Target, a PadR transcription regulator N-terminal domain-containing protein from Gemmatimonadota: MSPVRLTHATALILQALASGSRHGFQIMDVTGLASGTVYPVLRRLEREKAVASEWEDEDAAHEAGRRRRRIYGLTPSGQLLAEQARQRLAATQRVLAGGALGSMGPNGGRGG

Starting design, an 83-residue minibinder: EEEEEEEDEEDVVRMLEDFVSDLLANKDERRIREYLASFPEELPGYRRLLRRIVEKYARREPDGRRLLRILNEVERELRRRAR

Here is the predicted structure of the unmutated complex.
């Protein structure tokens, strides 16, 4: 099985799932990504076993006045990928917020 | 052995059924048009398969008929813009 490539779009989708999004449209709303990006990535993640999916319970959907939707969740390997994505995004945010990572080397003196 | 495209077609069908299921469950027609219009054209066989799936639901339920009508409108608009 090929390893999952952690592109920016894939990282965003993993974060949406880790944060509780479970449907393709919820993921689109949270990430701002188009359907042509979200659904193929979800399919790839499922093929690579980082994501699992199932149909929504028919009785629950009926009581809500809706049809069944595909529900997605992170597998254990997907949770590891989501944590890696979180760490990379957090590191990027620290750099953008002030360069503290780049200028605060071990002693800070020479890094310069 | 060089029939990997047939296996890819099964993956594509599953992806498209997931997409259509979400469209059928959505009550906001403006968002449905946006999602259909933003589906990429670089996937040439996918539009034909998408249509077949929607037509299947249109034969059975009013929600499917509504979705087919919206799909036809979106495709007509896309053709107009390509001219």
């Amino acid at each position: 099985m090929s390893p999952v490539r952690l592109t920016h779009a894939t990282a965003l989708i993993l974060q949406a799932l880790a944060s509780g999004s479970r449907h393709g449209f919820q993921i689109m709303d949270v990430t701002g990504l188009a359907s042509g990006t979200v659904y193929p990535v979800l399919r790839r993640l499922e093929r690579e076993k980082a994501v699992a999916s199932e149909w929504e319970d028919e009785d629950a959907a009926h009581e809500a006045g809706r049809r069944r939707r595909r529900i997605y969740g992170l597998t254990p390997s997907g949770q590891l990928l989501a944590e890696q994505a979180r760490q990379r995004l957090a590191a990027t945010q620290r750099v953008l917020a002030g360069g503290a990572l780049g200028s605060m080397g071990p002693n800070g003196g020479r890094g310069g | 052995e060089e029939e990997e495209e047939e296996e890819d077609e099964e993956d594509v069908v599953r992806m498209l059924e997931d997409f259509v299921s979400d469209l059928l469950a959505n009550k906001d027609e403006r968002r449905i048009r946006e999602y259909l219009a933003s589906f990429p054209e670089e996937l040439p066989g996918y539009r034909r398969l998408l249509r077949r799936i929607v037509e299947k639901y249109a034969r059975r339920e009013p929600d499917g008929r509504r979705l087919l009508r919206i799909l036809n409108e979106v495709e007509r608009e896309l053709r107009r813009r390509a001219r």

The target site combines aromatic side chains (Phe25, Tyr39, Trp55), a stretch of small residues around Ser35 and Gly36, and several arginines, including Arg43, Arg67 and Arg70. All mutations below are in the binder. Structures and outcomes alike are model predictions, so experiments might show something different.

## Trial 1

Q: How does the starting design, the first baseline, respond to Asp18→His and Asp22→Met in helix 1, plus Glu61→Ile in a loop?

A: It ranks worse. Originally, Asp18 bonds to target Arg70 and Tyr72, Asp22 hydrogen-bonds to target Gly24 and Tyr39, and Glu61 pairs with target Arg67. The variant cannot be placed reliably, and no single mutation can be blamed.

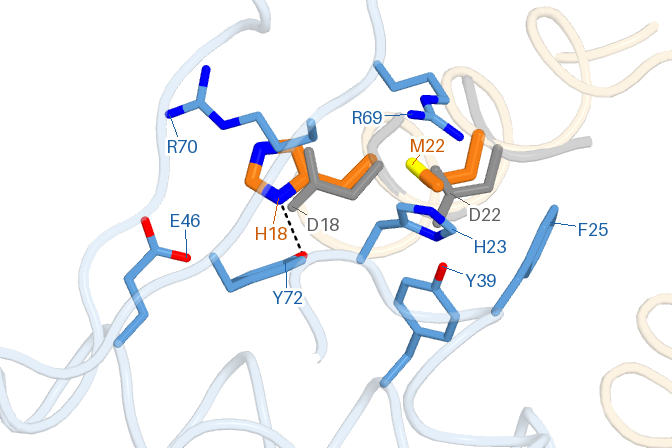
Asp18→His and Asp22→Met near target Tyr39, Arg70 and Tyr72, with old side chains gray, new ones orange and target residues blue. Here and below, any dashes link polar atoms that lie close in one sampled model; the text goes by what most predictions agree on, which may be fewer bonds.

## Trial 2

Q: What do Met15→Leu and Phe19→Asn do in helix 1?

A: They are predicted to destabilize the complex greatly, leaving its arrangement uncertain. In the baseline, Met15 covers target Tyr39, Pro40 and Arg43, while Phe19 meets target Ser35 and Tyr39. A branched leucine and a small polar asparagine together probably fit this patch poorly.

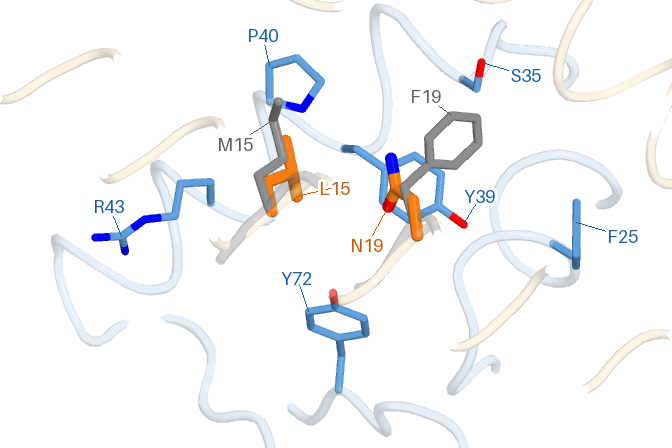
Met15→Leu and Phe19→Asn beside target Ser35, Tyr39, Pro40 and Arg43.

## Trial 3

Q: How do Arg14→Lys, Phe19→Tyr and Asp22→Asn fare in the same helix?

A: The variant ranks worse and has no dependable placement. Though chemically modest, the changes could disturb Arg14's salt bridge to target Glu46, or the contacts that Phe19 and Asp22 make with target Tyr39.

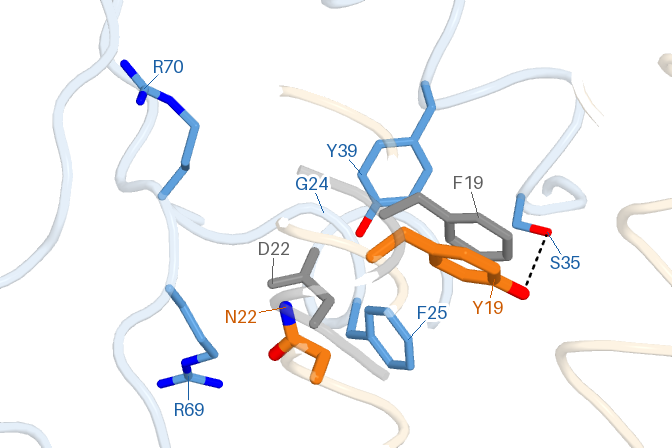
Phe19→Tyr and Asp22→Asn with target Gly24, Phe25, Ser35 and Tyr39.

## Trial 4

Q: What follows from Asp63→Trp in helix 4?

A: The ranking is about level, so the baseline stays. Neither side chain holds a lasting target contact, and new packing between binder Glu61 and target Arg67 brings no evident benefit.

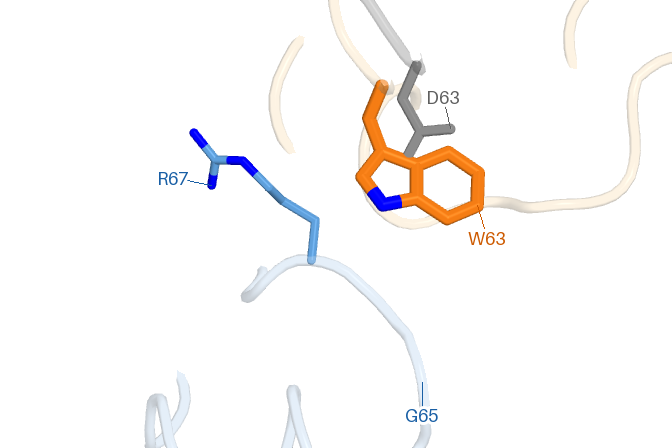
Asp63→Trp with target Gly65 and Arg67.

## Trial 5

Q: What does Asp22→Tyr do on its own in helix 1?

A: It ranks far worse, with no trustworthy binding geometry. Asp22 lies against target Phe25 and hydrogen-bonds to the target's Gly24 backbone and Tyr39. That niche seems to suit a short carboxylate, consistent with the setbacks involving methionine and asparagine here.

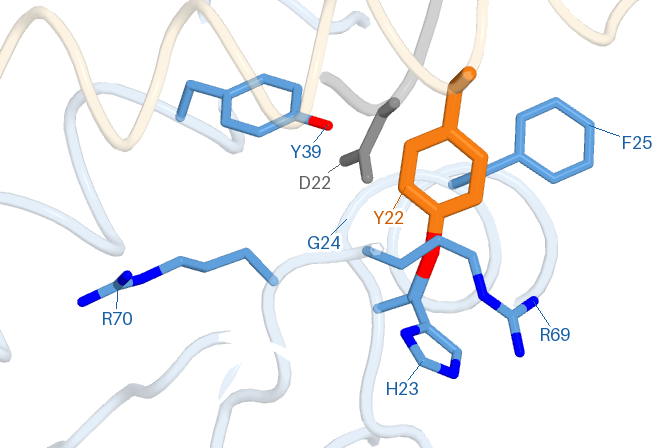
Asp22→Tyr among target Gly24, Phe25, Tyr39 and Arg70.

## Trial 6

Q: How does Asn26→Arg in a loop combine with Phe39→Tyr in helix 2?

A: The pair is predicted to destabilize the complex. Beforehand, binder Asn26 rests on target Phe25, and binder Phe39 grazes target Ser35. Both replacements add bulk, but without a credible model of the bound variant the cause stays open.

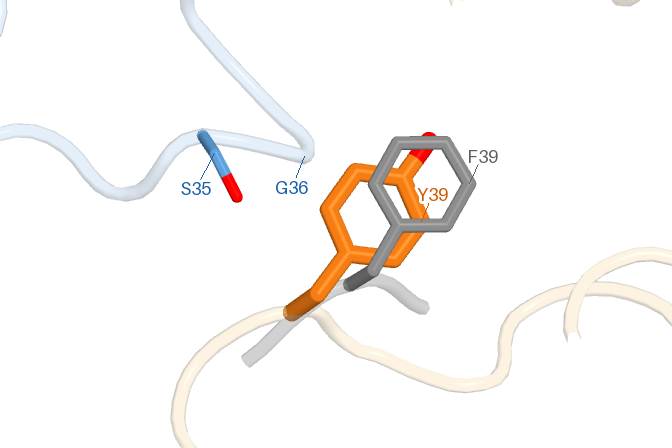
Binder Phe39→Tyr near target Ser35 and Gly36.

## Trial 7

Q: What is the effect of Leu23→Gln in helix 1?

A: The design ranks far worse, and its position on the target becomes uncertain. Leu23 sits against the ring of target Phe25, where a polar amide is probably a poor substitute for hydrocarbon.

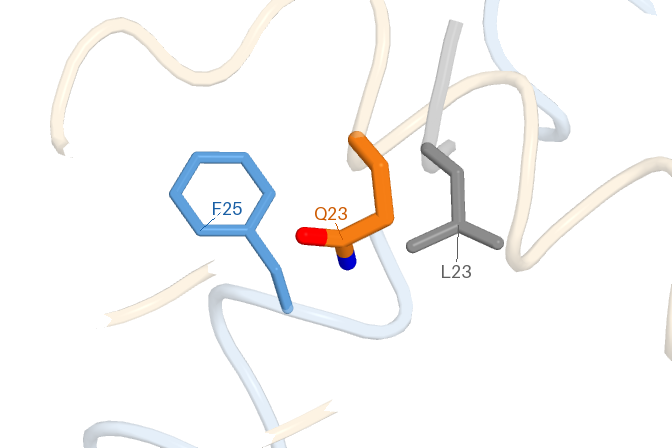
Leu23→Gln beside target Phe25.

## Trial 8

Q: What happens with Arg14→Asp and Leu23→Ile in helix 1, plus Asn26→Phe just beyond it?

A: This set ranks worse. Ile23 and Phe26 still touch target Phe25, but Asp14 loses the salt bridge to target Glu46 and gains no stable partner. An acid may be unwelcome near that glutamate, though altered packing could also contribute.

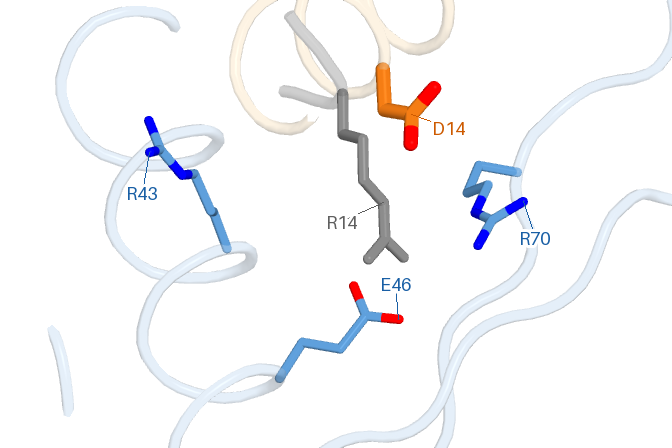
Arg14→Asp with target Arg43, Glu46 and Arg70.

## Trial 9

Q: What comes of Glu7→Trp in the opening loop and Asp18→Phe in helix 1?

A: They are predicted to stabilize the complex, and both enter the baseline. Glu7 has no regular partner, whereas Trp7 lies against target Pro40 and Arg43. Phe18 gives up aspartate's polar bonds, packs against target Trp55 and Arg70, and removes a negative charge near target Glu46. Aromatic rings can cover the flat and aliphatic parts of arginine, which may help at either position.

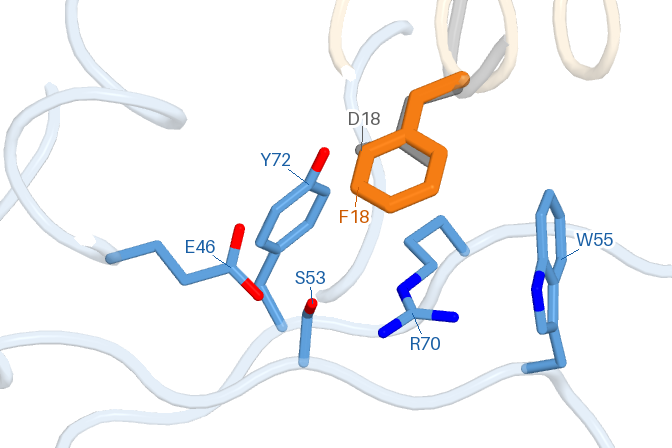
Asp18→Phe among target Glu46, Trp55, Arg70 and Tyr72.

## Trial 10

Q: How do Arg31→Ala and Ser38→Glu in helix 2 compare with this baseline?

A: They rank about the same and are not kept. Ala31 loses a salt bridge to target Asp29, while Glu38 trades a hydrogen bond to target Ser35 for contact with target Ala34. These effects may be small or may cancel.

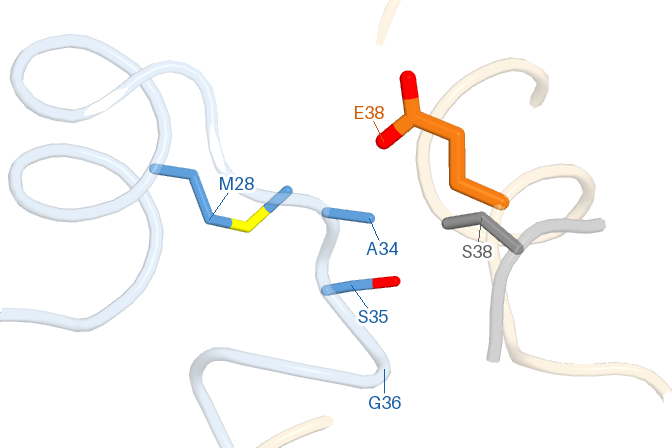
Ser38→Glu near target Ala34 and Ser35.

## Trial 11

Q: What does Phe39→Leu do in helix 2?

A: It ranks worse. In the current baseline, binder Phe39 lies across target Ser35, Gly36 and Tyr39, whereas leucine only brushes the first two. The ring probably supplies reach and area that leucine lacks.

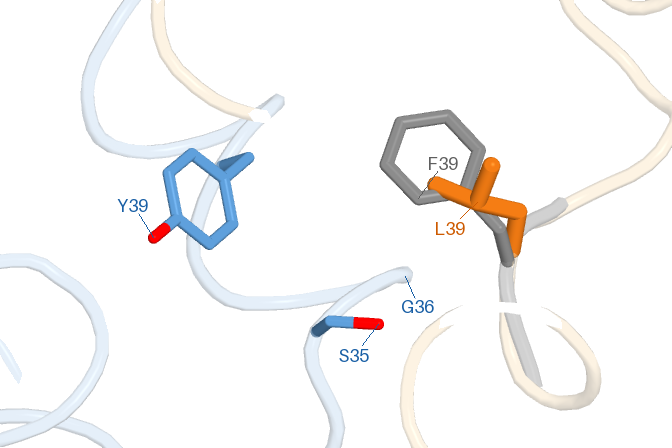
Binder Phe39→Leu with target Ser35, Gly36 and Tyr39.

## Trial 12

Q: How does Ser21→Ala in helix 1 fare alongside the loop mutations Glu6→Gly and Glu61→Asp?

A: The trio ranks better and is carried forward. Gly6 drops a faint contact with target Arg47, and Asp61 keeps the salt bridge to target Arg67. Ala21 stays on target Trp55 but loses a hydrogen bond to the target's Arg68 backbone. These contacts do not explain the gain.

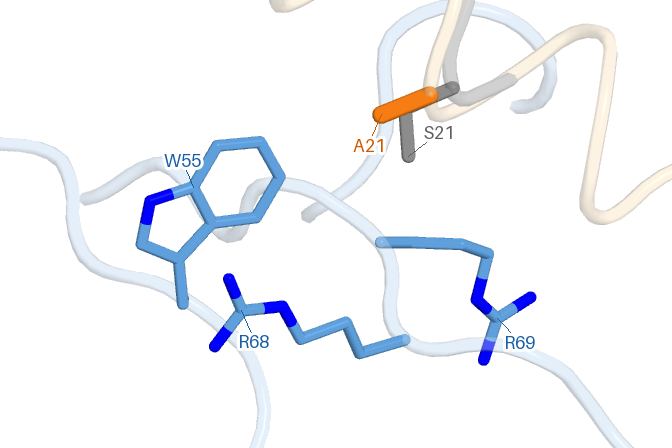
Ser21→Ala near target Trp55, Arg68 and Arg69.

## Trial 13

Q: What results from Arg14→Ile in helix 1 with Ser38→Glu in helix 2?

A: The ranking hardly moves, and the baseline stands. Ile14 still packs against target Arg43 without the salt bridge to target Glu46, suggesting that bridge is dispensable here. Glu38 reaches the target's Ala34 and Ser35 backbone.

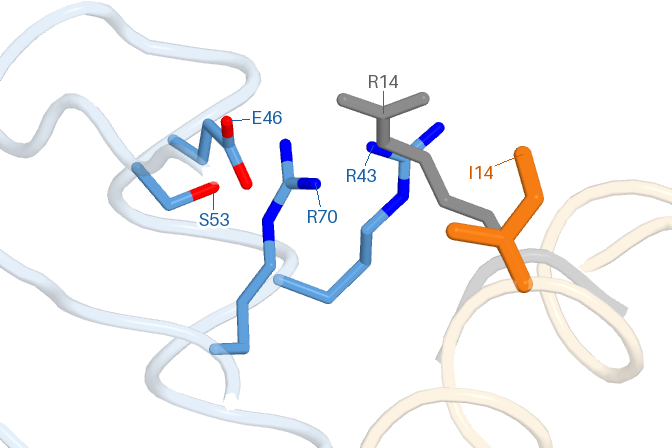
Arg14→Ile beside target Arg43, Glu46 and Arg70.

## Trial 14

Q: What about Arg31→Lys in helix 2, Asp61→Trp in a loop and Asp63→Tyr in helix 4?

A: Together they are predicted to destabilize the complex severely, and no reliable arrangement emerges. In the baseline, Arg31 pairs with target Asp29, and both aspartates pair with target Arg67. Removing both acids is a plausible cause, though this trial does not isolate it.

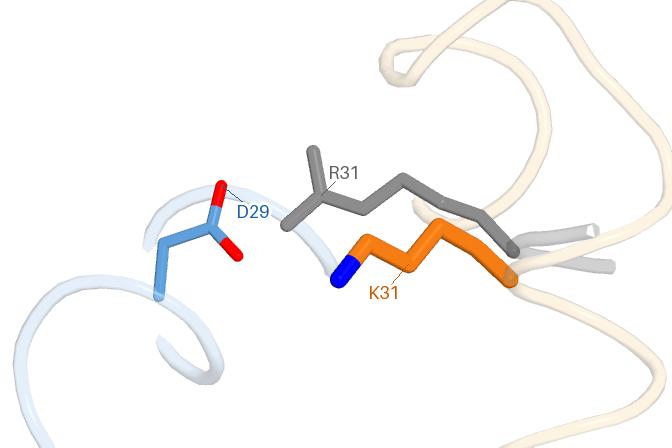
Arg31→Lys near target Asp29, with the variant overlaid on the earlier design's pose.

## Trial 15

Q: How do Tyr35→Ala and Ser38→Glu in helix 2 perform with Arg76→Ala in helix 4?

A: This design ranks better and becomes the baseline. Ala35 loses tyrosine's contact with target Met28 but still touches target Phe25 and keeps its backbone hydrogen bond to target Ser35. Binder Arg31 now also meets target Phe25, perhaps using the freed space. Glu38 exchanges a hydrogen bond to target Ser35 for packing on target Ala34, and position 76 remains off the interface. The credit cannot be divided.

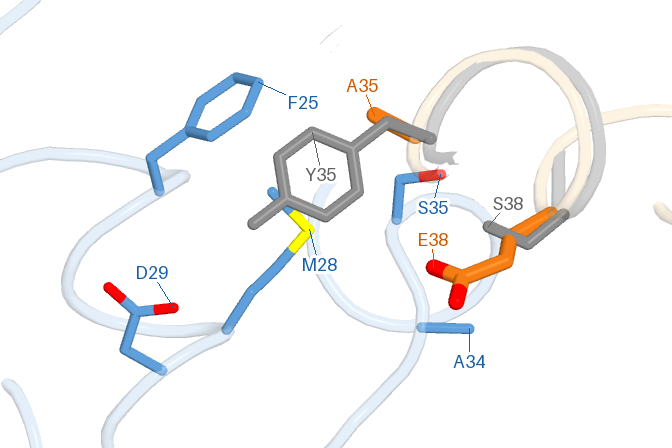
Tyr35→Ala and Ser38→Glu with target Phe25, Met28, Ala34 and Ser35.

## Trial 16

Q: What is the effect of Glu42→Asn in helix 2?

A: The ranking is essentially unchanged, and Glu42 stays. Neither residue touches the target consistently in this comparison.

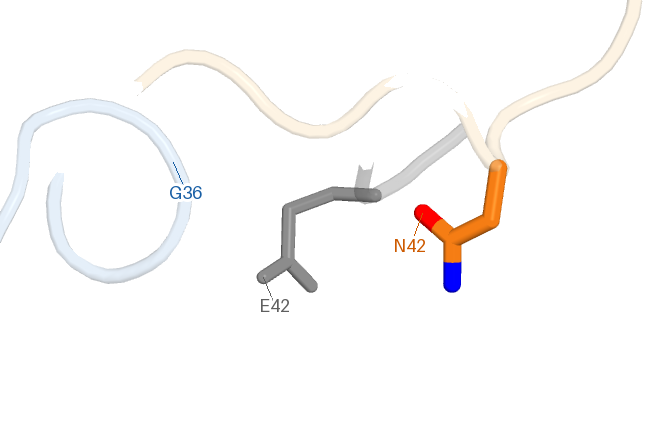
Glu42→Asn near target Gly36.

## Trial 17

Q: How do Phe18→Tyr, Arg31→Leu and Asp63→Tyr, in helices 1, 2 and 4, fare together?

A: They rank level with the baseline and are left behind. Tyr18 preserves the ring's packing and adds a hydrogen bond to target Arg70. Leu31 loses the bridge to target Asp29 and only skims target Phe25, while Tyr63 touches target Arg67 without pairing charges. Gains may offset losses, and binder Asp61 remains, unlike in trial 14.

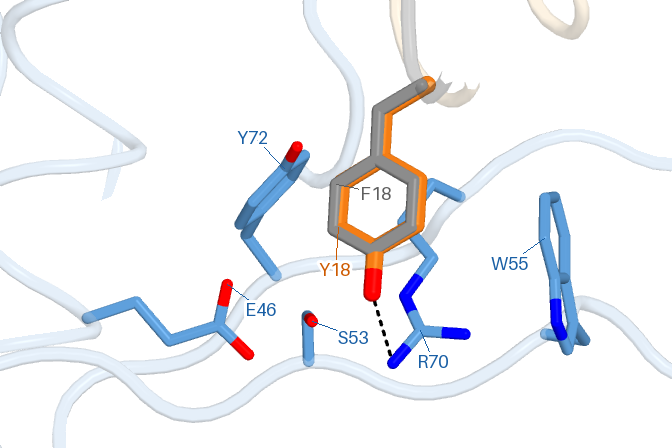
Phe18→Tyr beside target Trp55 and Arg70.

## Trial 18

Q: What does Ile32→Val do in helix 2?

A: It is predicted to stabilize the complex and joins the baseline. Neither residue keeps contact with the target, yet binder Leu43 now packs against target Gly36 and Pro40. The effect is probably indirect, with the smaller side chain letting the binder settle differently.

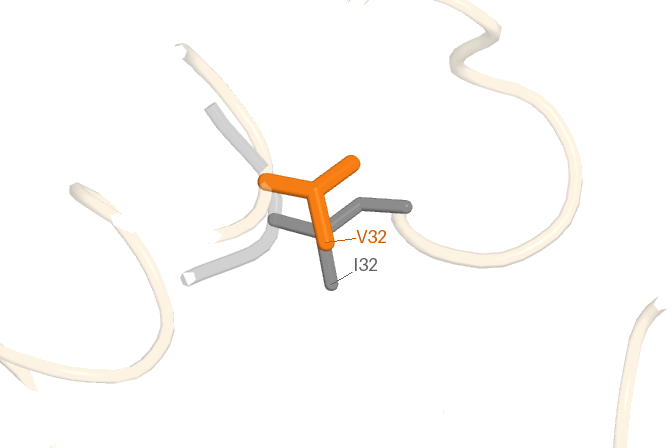
Ile32→Val, with no target residue close enough to draw.

## Trial 19

Q: What happens with Glu2→Pro in the opening loop and Pro62→Ala in helix 4?

A: The variant ranks about the same and is not adopted. Pro2 gains only a glancing contact with target Arg44, and position 62 has no persistent target partner before or after.

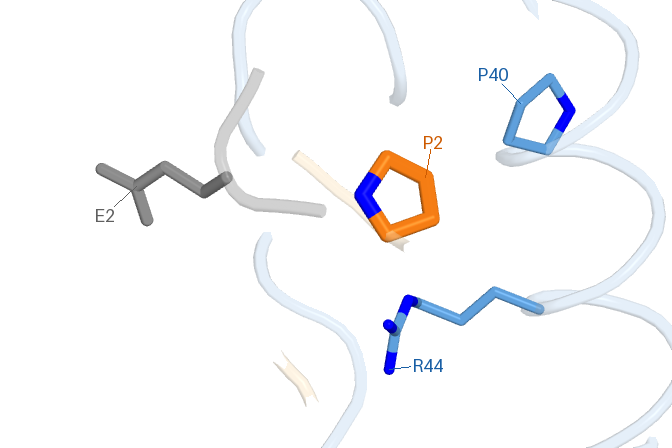
Glu2→Pro near target Pro40 and Arg44, with the old binder overlaid on the new pose.

## The resulting design

The best design comes from trial 18 and ranks far better than the start. It carries Glu6→Gly, Glu7→Trp, Asp18→Phe, Ser21→Ala, Ile32→Val, Tyr35→Ala, Ser38→Glu, Glu61→Asp and Arg76→Ala.

Final sequence: EEEEEGWDEEDVVRMLEFFVADLLANKDERRVREALAEFPEELPGYRRLLRRIVEKYARRDPDGRRLLRILNEVEAELRRRAR

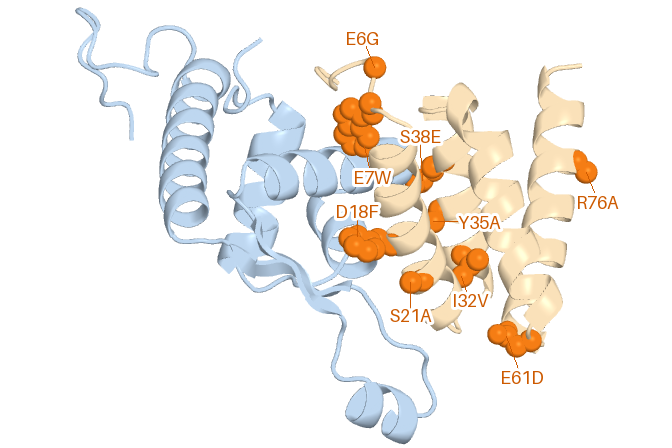
The final complex, with the target pale blue, the binder pale orange and side chains that differ from the start as orange spheres.

## What the target wants

The predictions favor a largely nonpolar face on helix 1 around one short acid. Binder Met15 and Phe19 cover target Tyr39, Leu23 meets target Phe25, and Asp22 hydrogen-bonds to the target's Tyr39 and nearby backbone. Aromatic rings at binder positions 7 and 18, favored as a pair, extend this face to target Pro40, Arg43, Trp55 and Arg70.

In helix 2, the models prefer phenylalanine at 39, over target Ser35 and Gly36, and valine at 32, off the interface. Alanine suits binder positions 21 and 35, although each arrives with other mutations. An acid at 61 or 63 appears worth keeping for target Arg67, whereas the salt bridges from binder Arg14 and Arg31 look replaceable.

The clearest changes to avoid, each tested alone, are a bulky tyrosine at binder position 22, a polar glutamine at 23 and a smaller leucine at 39. Less directly, the predictions discourage replacing Met15 and Phe19 together, or removing both acids that face target Arg67.